Interviewer: How does a nanobody grip a surface where greasy leucines lie among charged aspartates and lysines? That is the problem posed by this thioredoxin family protein from a Thermoprotei archaeon.

The target: MVKIIEIIGSEPPCPKCRATYKIVEEVVKDLGINVRVEKRSATSREVISKYGIVITPAIAIDGVLKIIGRVPTKKEVLDLLSSN

The starting nanobody: QVQLQESGGGLVQAGGSLRLSCAASGQTSSIANMGWFRQAPGKEREFVALIFLRSGSTYYADSVQGRFTISRDNAETTVYLQMNSLKPEDTAVYYCAAGPPRGYRADEGYAYWGQGTQVTVSS

The predicted pose of the binder on its target:
């Protein structure tokens, strides 16, 4: 079961970052799963230390980058959150 | 319990269309999502399309995106799969499935399955 999904974006959020947040929120709601959703800044020390310099938007599942530099489809997010 | 009955399968020429129906009966209040899977001879069953009944959200396999549409009748617990631009690769037995209130997993966690309906697409 997925424990955490990190959505890595620009600050302030760009249109692609906002679209990504919305898609993830919709899929989490549909699945009804108890997953921790975290919005992270790509320029934060925590993100750079953990992932390096990341093209936004990006998605990490349980500490592993899965989508880099593009808005995912709803199906892609469904699959990422259902892989366990 | 819940019973699922598929209908609408058949033989169709490539490029043609078919509409599948799945009627759910019984204790349907426990169903959170309904969907379609398919299985061709000698292949594993694969996901086709899914609809979450409360939200109306739809999800599609990449291979059918843009050609197939899942929908439902709000007055009944019936879902439809409109299949357009059919290809020989779409030939399979199509199964209706119904899932619990939460969680989605391919071929896992679905409590109810129909008997299947054959779709054959000739070239």
């Amino acid at each position: 079961m997925v424990k955490i999904i990190e959505i890595i974006g620009s600050e302030p959020p760009c249109p692609k970052c906002r679209a990504t947040y919305k898609i993830v929120e919709e899929v989490v709601k549909d699945l009804g799963i108890n997953v921790r959703v975290e919005k992270r800044s790509a320029t934060s020390r925590e993100v750079i230390s953990k992932y390096g310099i990341v093209i936004t938007p990006a998605i990490a599942i349980d500490g592993v980058l899965k989508i880099i530099g593009r808005v995912p489809t709803k199906k892609e997010v469904l699959d990422l959150l259902s892989s366990n | 319990q819940v019973q699922l009955q598929e209908s609408g399968g058949g033989l169709v020429q490539a490029g043609g269309s078919l509409r599948l129906s799945c009627a759910a009966s019984g204790q349907t209040s426990s169903i959170a999502n309904m969907g379609w899977f398919r299985q061709a001879p000698g292949k594993e069953r694969e996901f086709v399309a899914l609809i979450f009944l409360r939200s109306g959200s739809t999800y599609y396999a990449d291979s059918v995106q843009g050609r197939f549409t899942i929908s439902r009748d709000n007055a009944e617990t019936t879902v439809y799969l409109q299949m357009n631009s059919l290809k020989p690769e779409d030939t399979a037995v199509y199964y209706c499935a119904a899932g619990p209130p939460r969680g989605y997993r391919a071929d896992e966690g679905y409590a109810y399955w129909g008997q299947g309906t054959q779709v054959t697409v000739s070239s």

Designer: It has to cover hydrophobic groups without stranding polar ones. Every structure and binding effect here is computed, not measured, and the starting design has no dependable pose. Numbering runs sequentially along each chain, not by an antibody scheme. Substitutions always refer to the binder.

Interviewer: What's Y104F, in CDR3, likely to do to binding?

Designer: Likely nothing. Without its hydroxyl, the ring settles against target K75, L78 and D79, but those contacts bring no predicted gain, so the starting design stays.

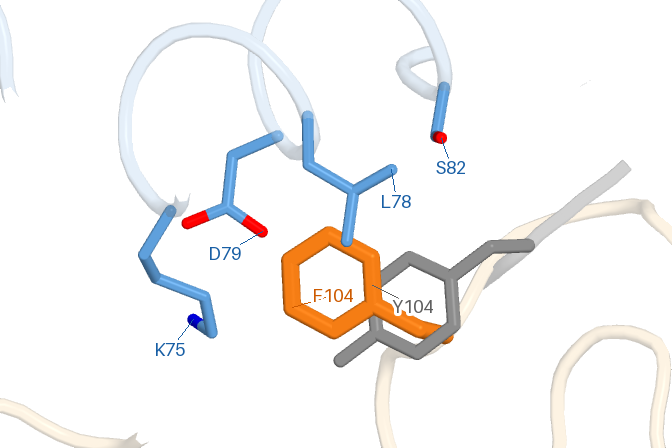
Y104F near K75, L78, D79 and S82, with the old side chain overlaid in gray, the new one in orange and target residues in blue. Each close-up shows one of several predicted models, with close polar atoms joined by dashes; the text follows the consensus of the predictions, so the two can differ.

Interviewer: Should I prioritize S55T, in CDR2?

Designer: Yes, predicted binding rises. The threonine hydrogen-bonds to target D30 and packs against it. Its extra methyl may steady the hydroxyl beside that carboxylate. This becomes the best design so far.

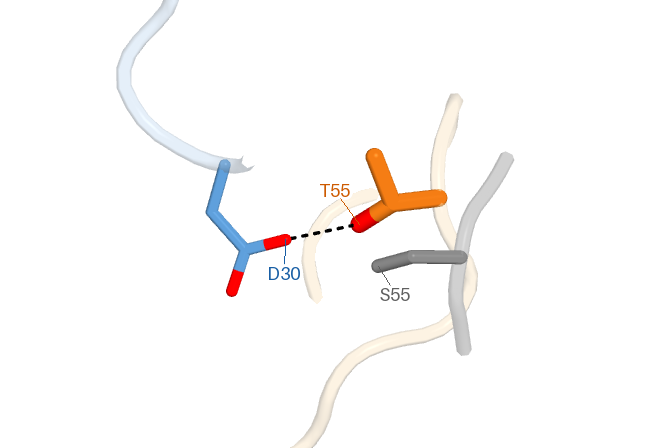
S55T beside target D30.

Interviewer: Does Y59W, also in CDR2, leave binding better or worse?

Designer: Far worse, in the prediction. Y59 lies against target V27, D30, K74 and L78 and hydrogen-bonds to D30. Tryptophan is bulkier and lacks the hydroxyl, and no reliable pose remains.

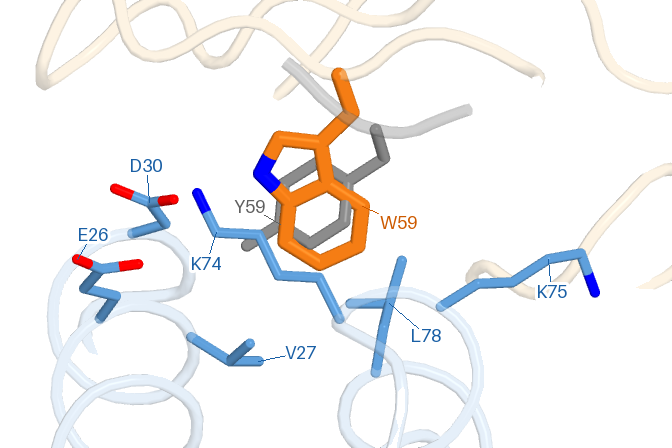
Y59W with target V27, D30, K74 and L78.

Interviewer: I'm worried Y59F might wreck binding. Should I be?

Designer: Yes, binding is predicted to worsen sharply, again without a settled pose. Phenylalanine removes only the hydroxyl, suggesting that this design depends on Y59's bond to target D30.

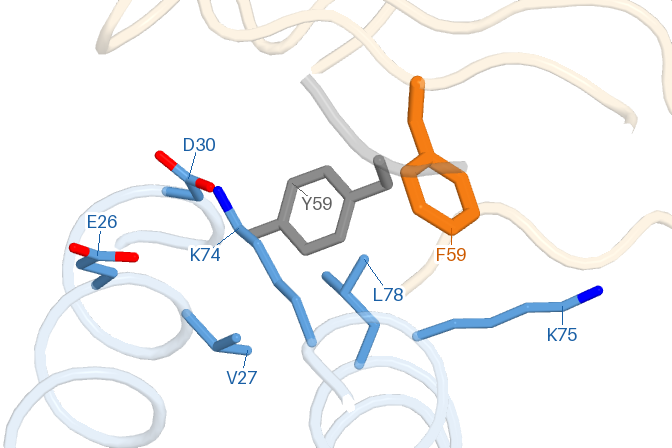
Y59F with target V27, D30, K74 and L78.

Interviewer: What are S30G, T55S and Y104F together likely to do?

Designer: Likely diminish binding. Binder position 30, in CDR1, makes no lasting contact either way. S55 keeps the bond to target D30 but loses the packing. F104 reaches target L31 and L78, while binder F52 loses both. That exchange may be costly, though no substitution is isolated.

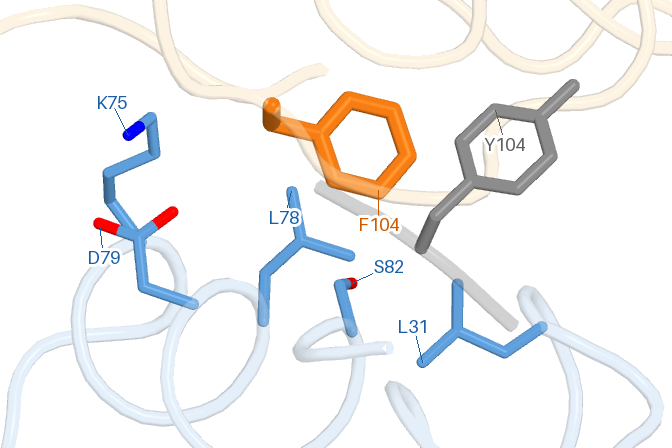
Y104F near target L31 and L78, with the old binder laid onto the new pose.

Interviewer: Should I prioritize T55S with R105K and A106S?

Designer: No, predicted binding falls steeply, and the pose becomes uncertain. In CDR3, R105 only grazes target D79, S82 and S83, and A106 has no stable contact. Losing threonine's packing on target D30 is a plausible cause, but unproven.

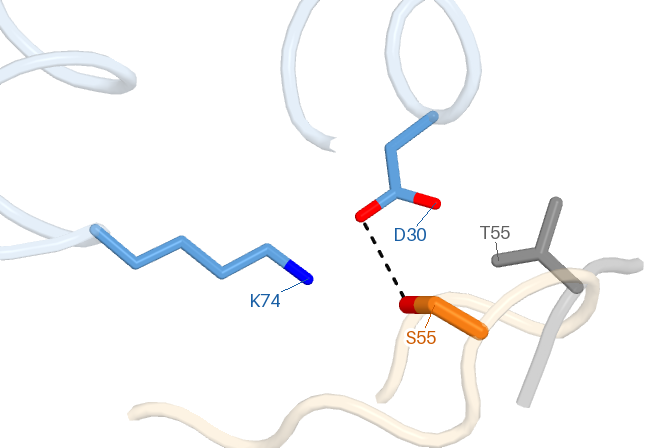
T55S near target D30 and K74.

Interviewer: Tell me whether T55S, S57I and P101R come out better or worse.

Designer: Much worse, computationally, with no trustworthy pose. Isoleucine cannot make S57's hydrogen bond to target D30, and arginine replaces a rigid proline resting on target L31. Any of the three could contribute.

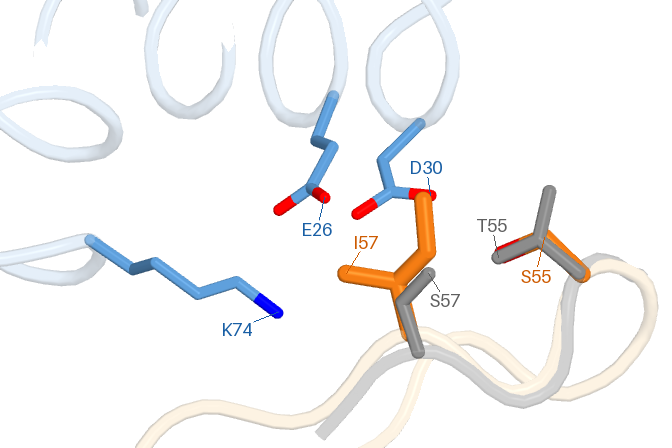
S57I and T55S near target E26, D30 and K74, laid onto the earlier pose.

Interviewer: Should I worry about F52Y, P100V and R105T?

Designer: Yes, a large loss is predicted, and the binder finds no clear placement. P100 and R105 contribute little direct contact, but F52, in CDR2, covers target D30, L31 and L78. A hydroxyl may sit poorly among those leucines, although the other changes could reshape CDR3.

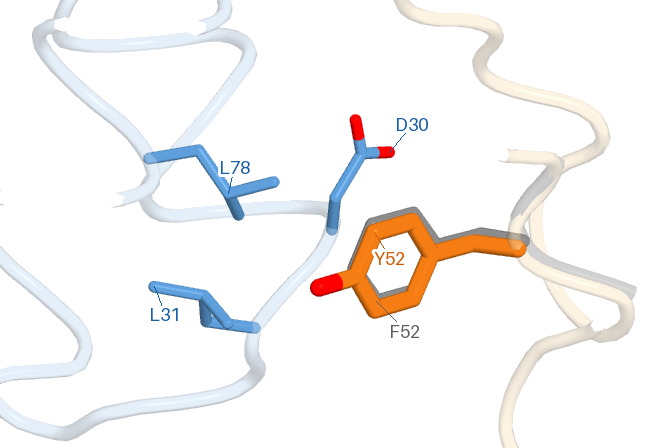
F52Y near target D30, L31 and L78, laid onto the earlier pose.

Interviewer: What are Y59W, R102G and R105K likely to do?

Designer: Likely enhance binding. W59 gives up the bond to target D30 and lies against K74, K75 and L78. Where R102 had no lasting contact, G102 makes backbone hydrogen bonds with target L31 and S83. Binder T55, P101 and A106 gain packing on target K29, G32 and N84, respectively. Against that, binder F47 leaves target K75, and K105 sits near that like charge.

Glycine's flexibility may let CDR3 settle closer and compensate for the lost hydroxyl. Since Y59W hurts alone, context evidently matters. All three carry forward in the best design so far.

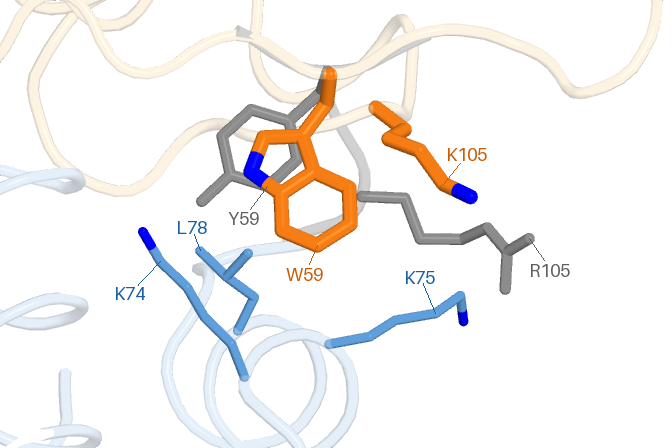
Y59W and R105K near target K74, K75 and L78, with the old binder laid onto the new pose.

Interviewer: Should I prioritize A32F with G102M?

Designer: No, modelled binding drops heavily, leaving no credible pose. Binder A32, in CDR1, just brushes target L31, so phenylalanine may not fit. Methionine could also disturb G102's backbone bonds to target L31 and S83.

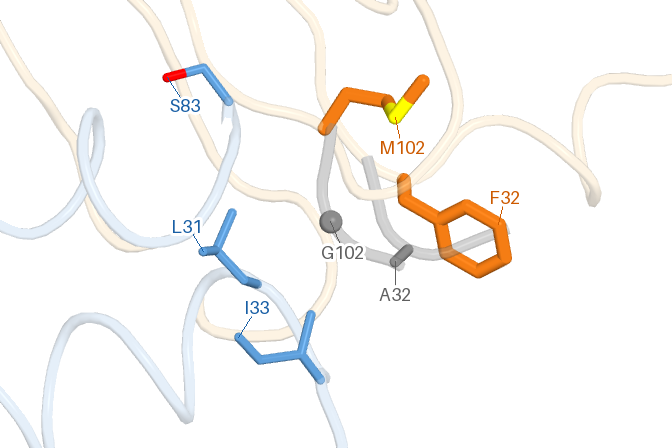
G102M and A32F near target L31, I33 and S83.

Interviewer: Are T55A and G109R better or worse?

Designer: Far worse, by prediction. Alanine loses the hydrogen bond to target D30 and most of the packing on K29 and D30. In CDR3, R109 makes much more contact than glycine, bonding to the backbone of target S83 and lying against S83 and N84. Binder S57 and Y104 gain bonds to target K74 and D79, while A106 loses N84. The new bonds apparently cannot cover the losses.

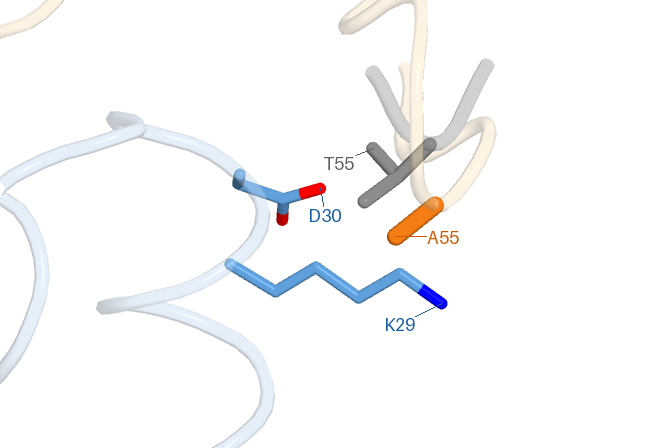
T55A beside target K29 and D30.

Interviewer: Could Y104F with A106S wreck binding?

Designer: It should enhance it. The ring at 104 shifts from target L78 and S82 to K75 and L78, perhaps suiting the lysine's hydrocarbon stem. S106 touches target N84 as alanine did. Y104F alone looks neutral in the starting design, so I can't apportion credit. Both join the best design so far.

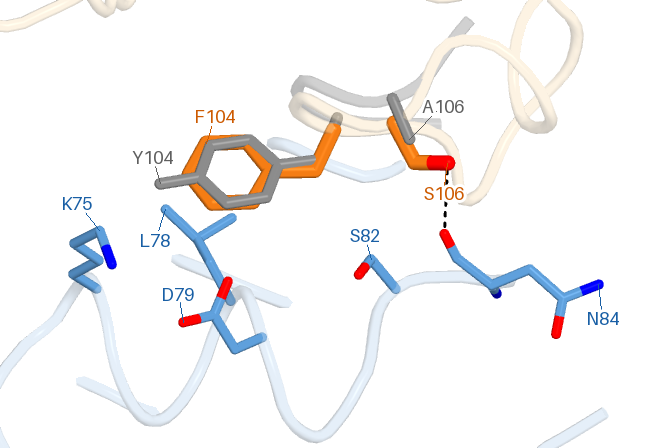
Y104F and A106S near target K75, L78, S82 and N84.

Interviewer: What are I31L, R54N and P100E likely to do?

Designer: Likely diminish binding. In CDR2, N54 trades arginine's packing on target G32 for a hydrogen bond to the backbone of K29. Binder positions 31 and 100 have no persistent contact before or after.

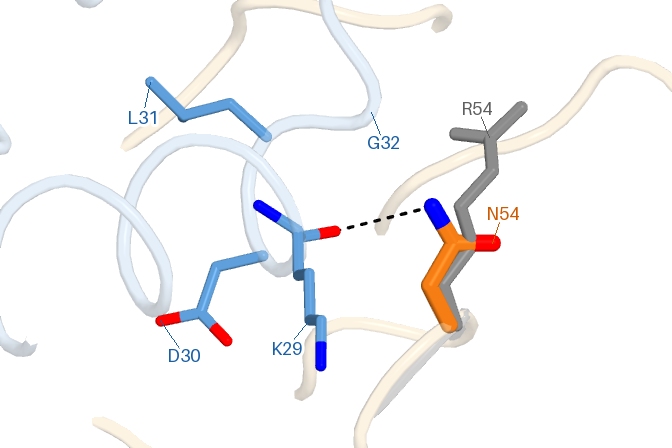
R54N near target K29 and G32.

Interviewer: Should I prioritize just I31L and R54N?

Designer: No particular reason; predicted binding is about unchanged. N54 makes the same trade, seemingly an even one. That points to P100E as the previous variant's liability.

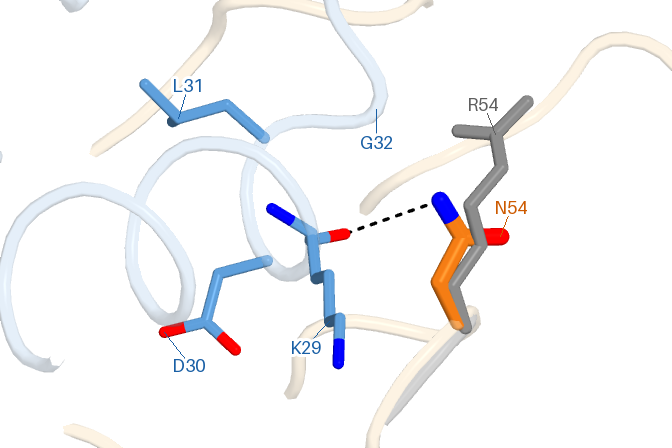
R54N beside target K29, D30, L31 and G32.

Interviewer: And I31L with P100E, better or worse?

Designer: Predicted to be far worse. Neither residue steadily touches the target, so contacts don't explain it. Proline may hold CDR3 in shape, or glutamate's charge may be unwelcome near the target's aspartates.

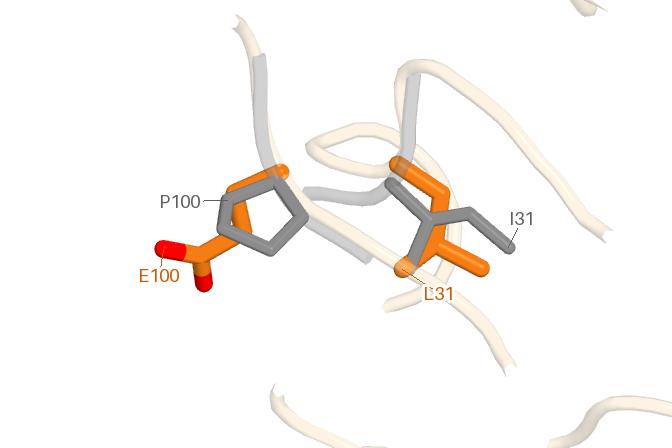
I31L and P100E, with no target residue close enough to draw.

Interviewer: Should I worry about I31L alone?

Designer: No, it seems to leave predicted binding alone. It swaps similar hydrophobic side chains with no steady target contact, which further implicates P100E. The best design so far keeps isoleucine.

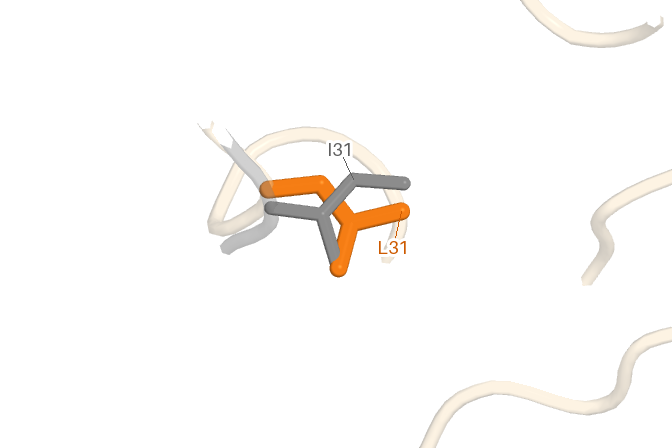
I31L, with no target residue close enough to draw.

Interviewer: What are T55K, P101L and F104Y likely to do?

Designer: Likely diminish binding greatly, with no convincing pose left. They alter three contacts at once: T55 with target K29 and D30, P101 with G32, and F104 with K75 and L78. Lysine could in principle pair with D30, but may be too long here. The blame can't be assigned.

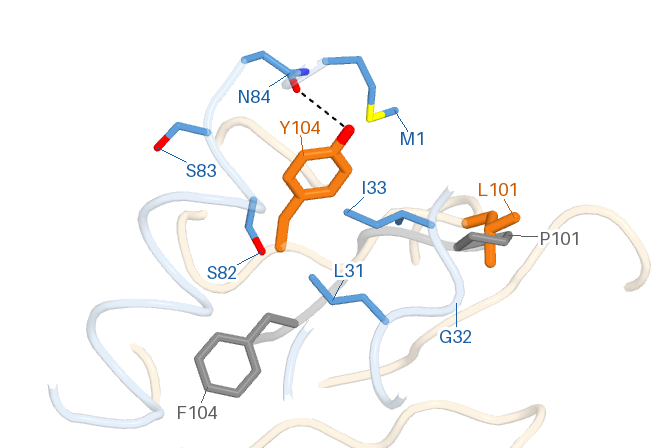
F104Y and P101L near target L31, G32, S82 and N84.

Interviewer: Which design is best overall?

Designer: The one carrying S55T, Y59W, R102G, Y104F, R105K and A106S. Its predicted binding is far better than the start's, with moderate confidence in the interface.

Its sequence: QVQLQESGGGLVQAGGSLRLSCAASGQTSSIANMGWFRQAPGKEREFVALIFLRTGSTWYADSVQGRFTISRDNAETTVYLQMNSLKPEDTAVYYCAAGPPGGFKSDEGYAYWGQGTQVTVSS

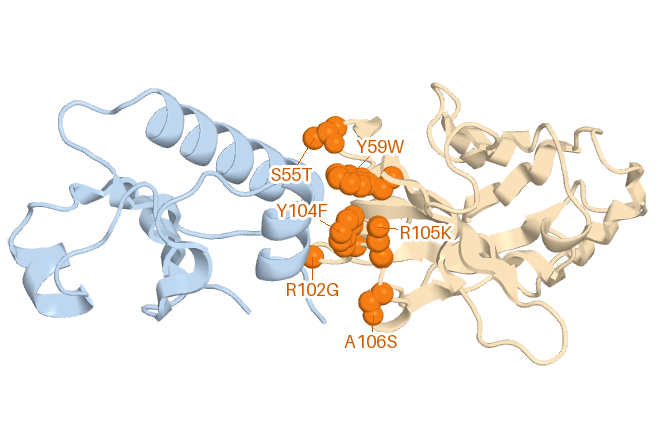
The final complex, with the target pale blue, the binder pale orange and side chains that differ from the start as orange spheres.

Interviewer: So what does this target want from a binder?

Designer: The predictions favor small hydroxyl side chains around target D30, with threonine at binder position 55 and serine at 57. They favor aromatic rings at 52, 59 and 104, sharing target L78 and extending to L31, K74 and K75. In CDR3, they favor prolines at 100 and 101, then a glycine whose backbone meets target L31 and S83. Binder R54 and S106 touch the edges, while K105 has no demonstrated benefit of its own.

They argue against glutamate at 100, and against removing Y59's hydroxyl without accompanying changes. Variants that replace T55, add a hydroxyl to F52 or add bulk at 32 and 102 also fare poorly, though that evidence comes only from combined substitutions.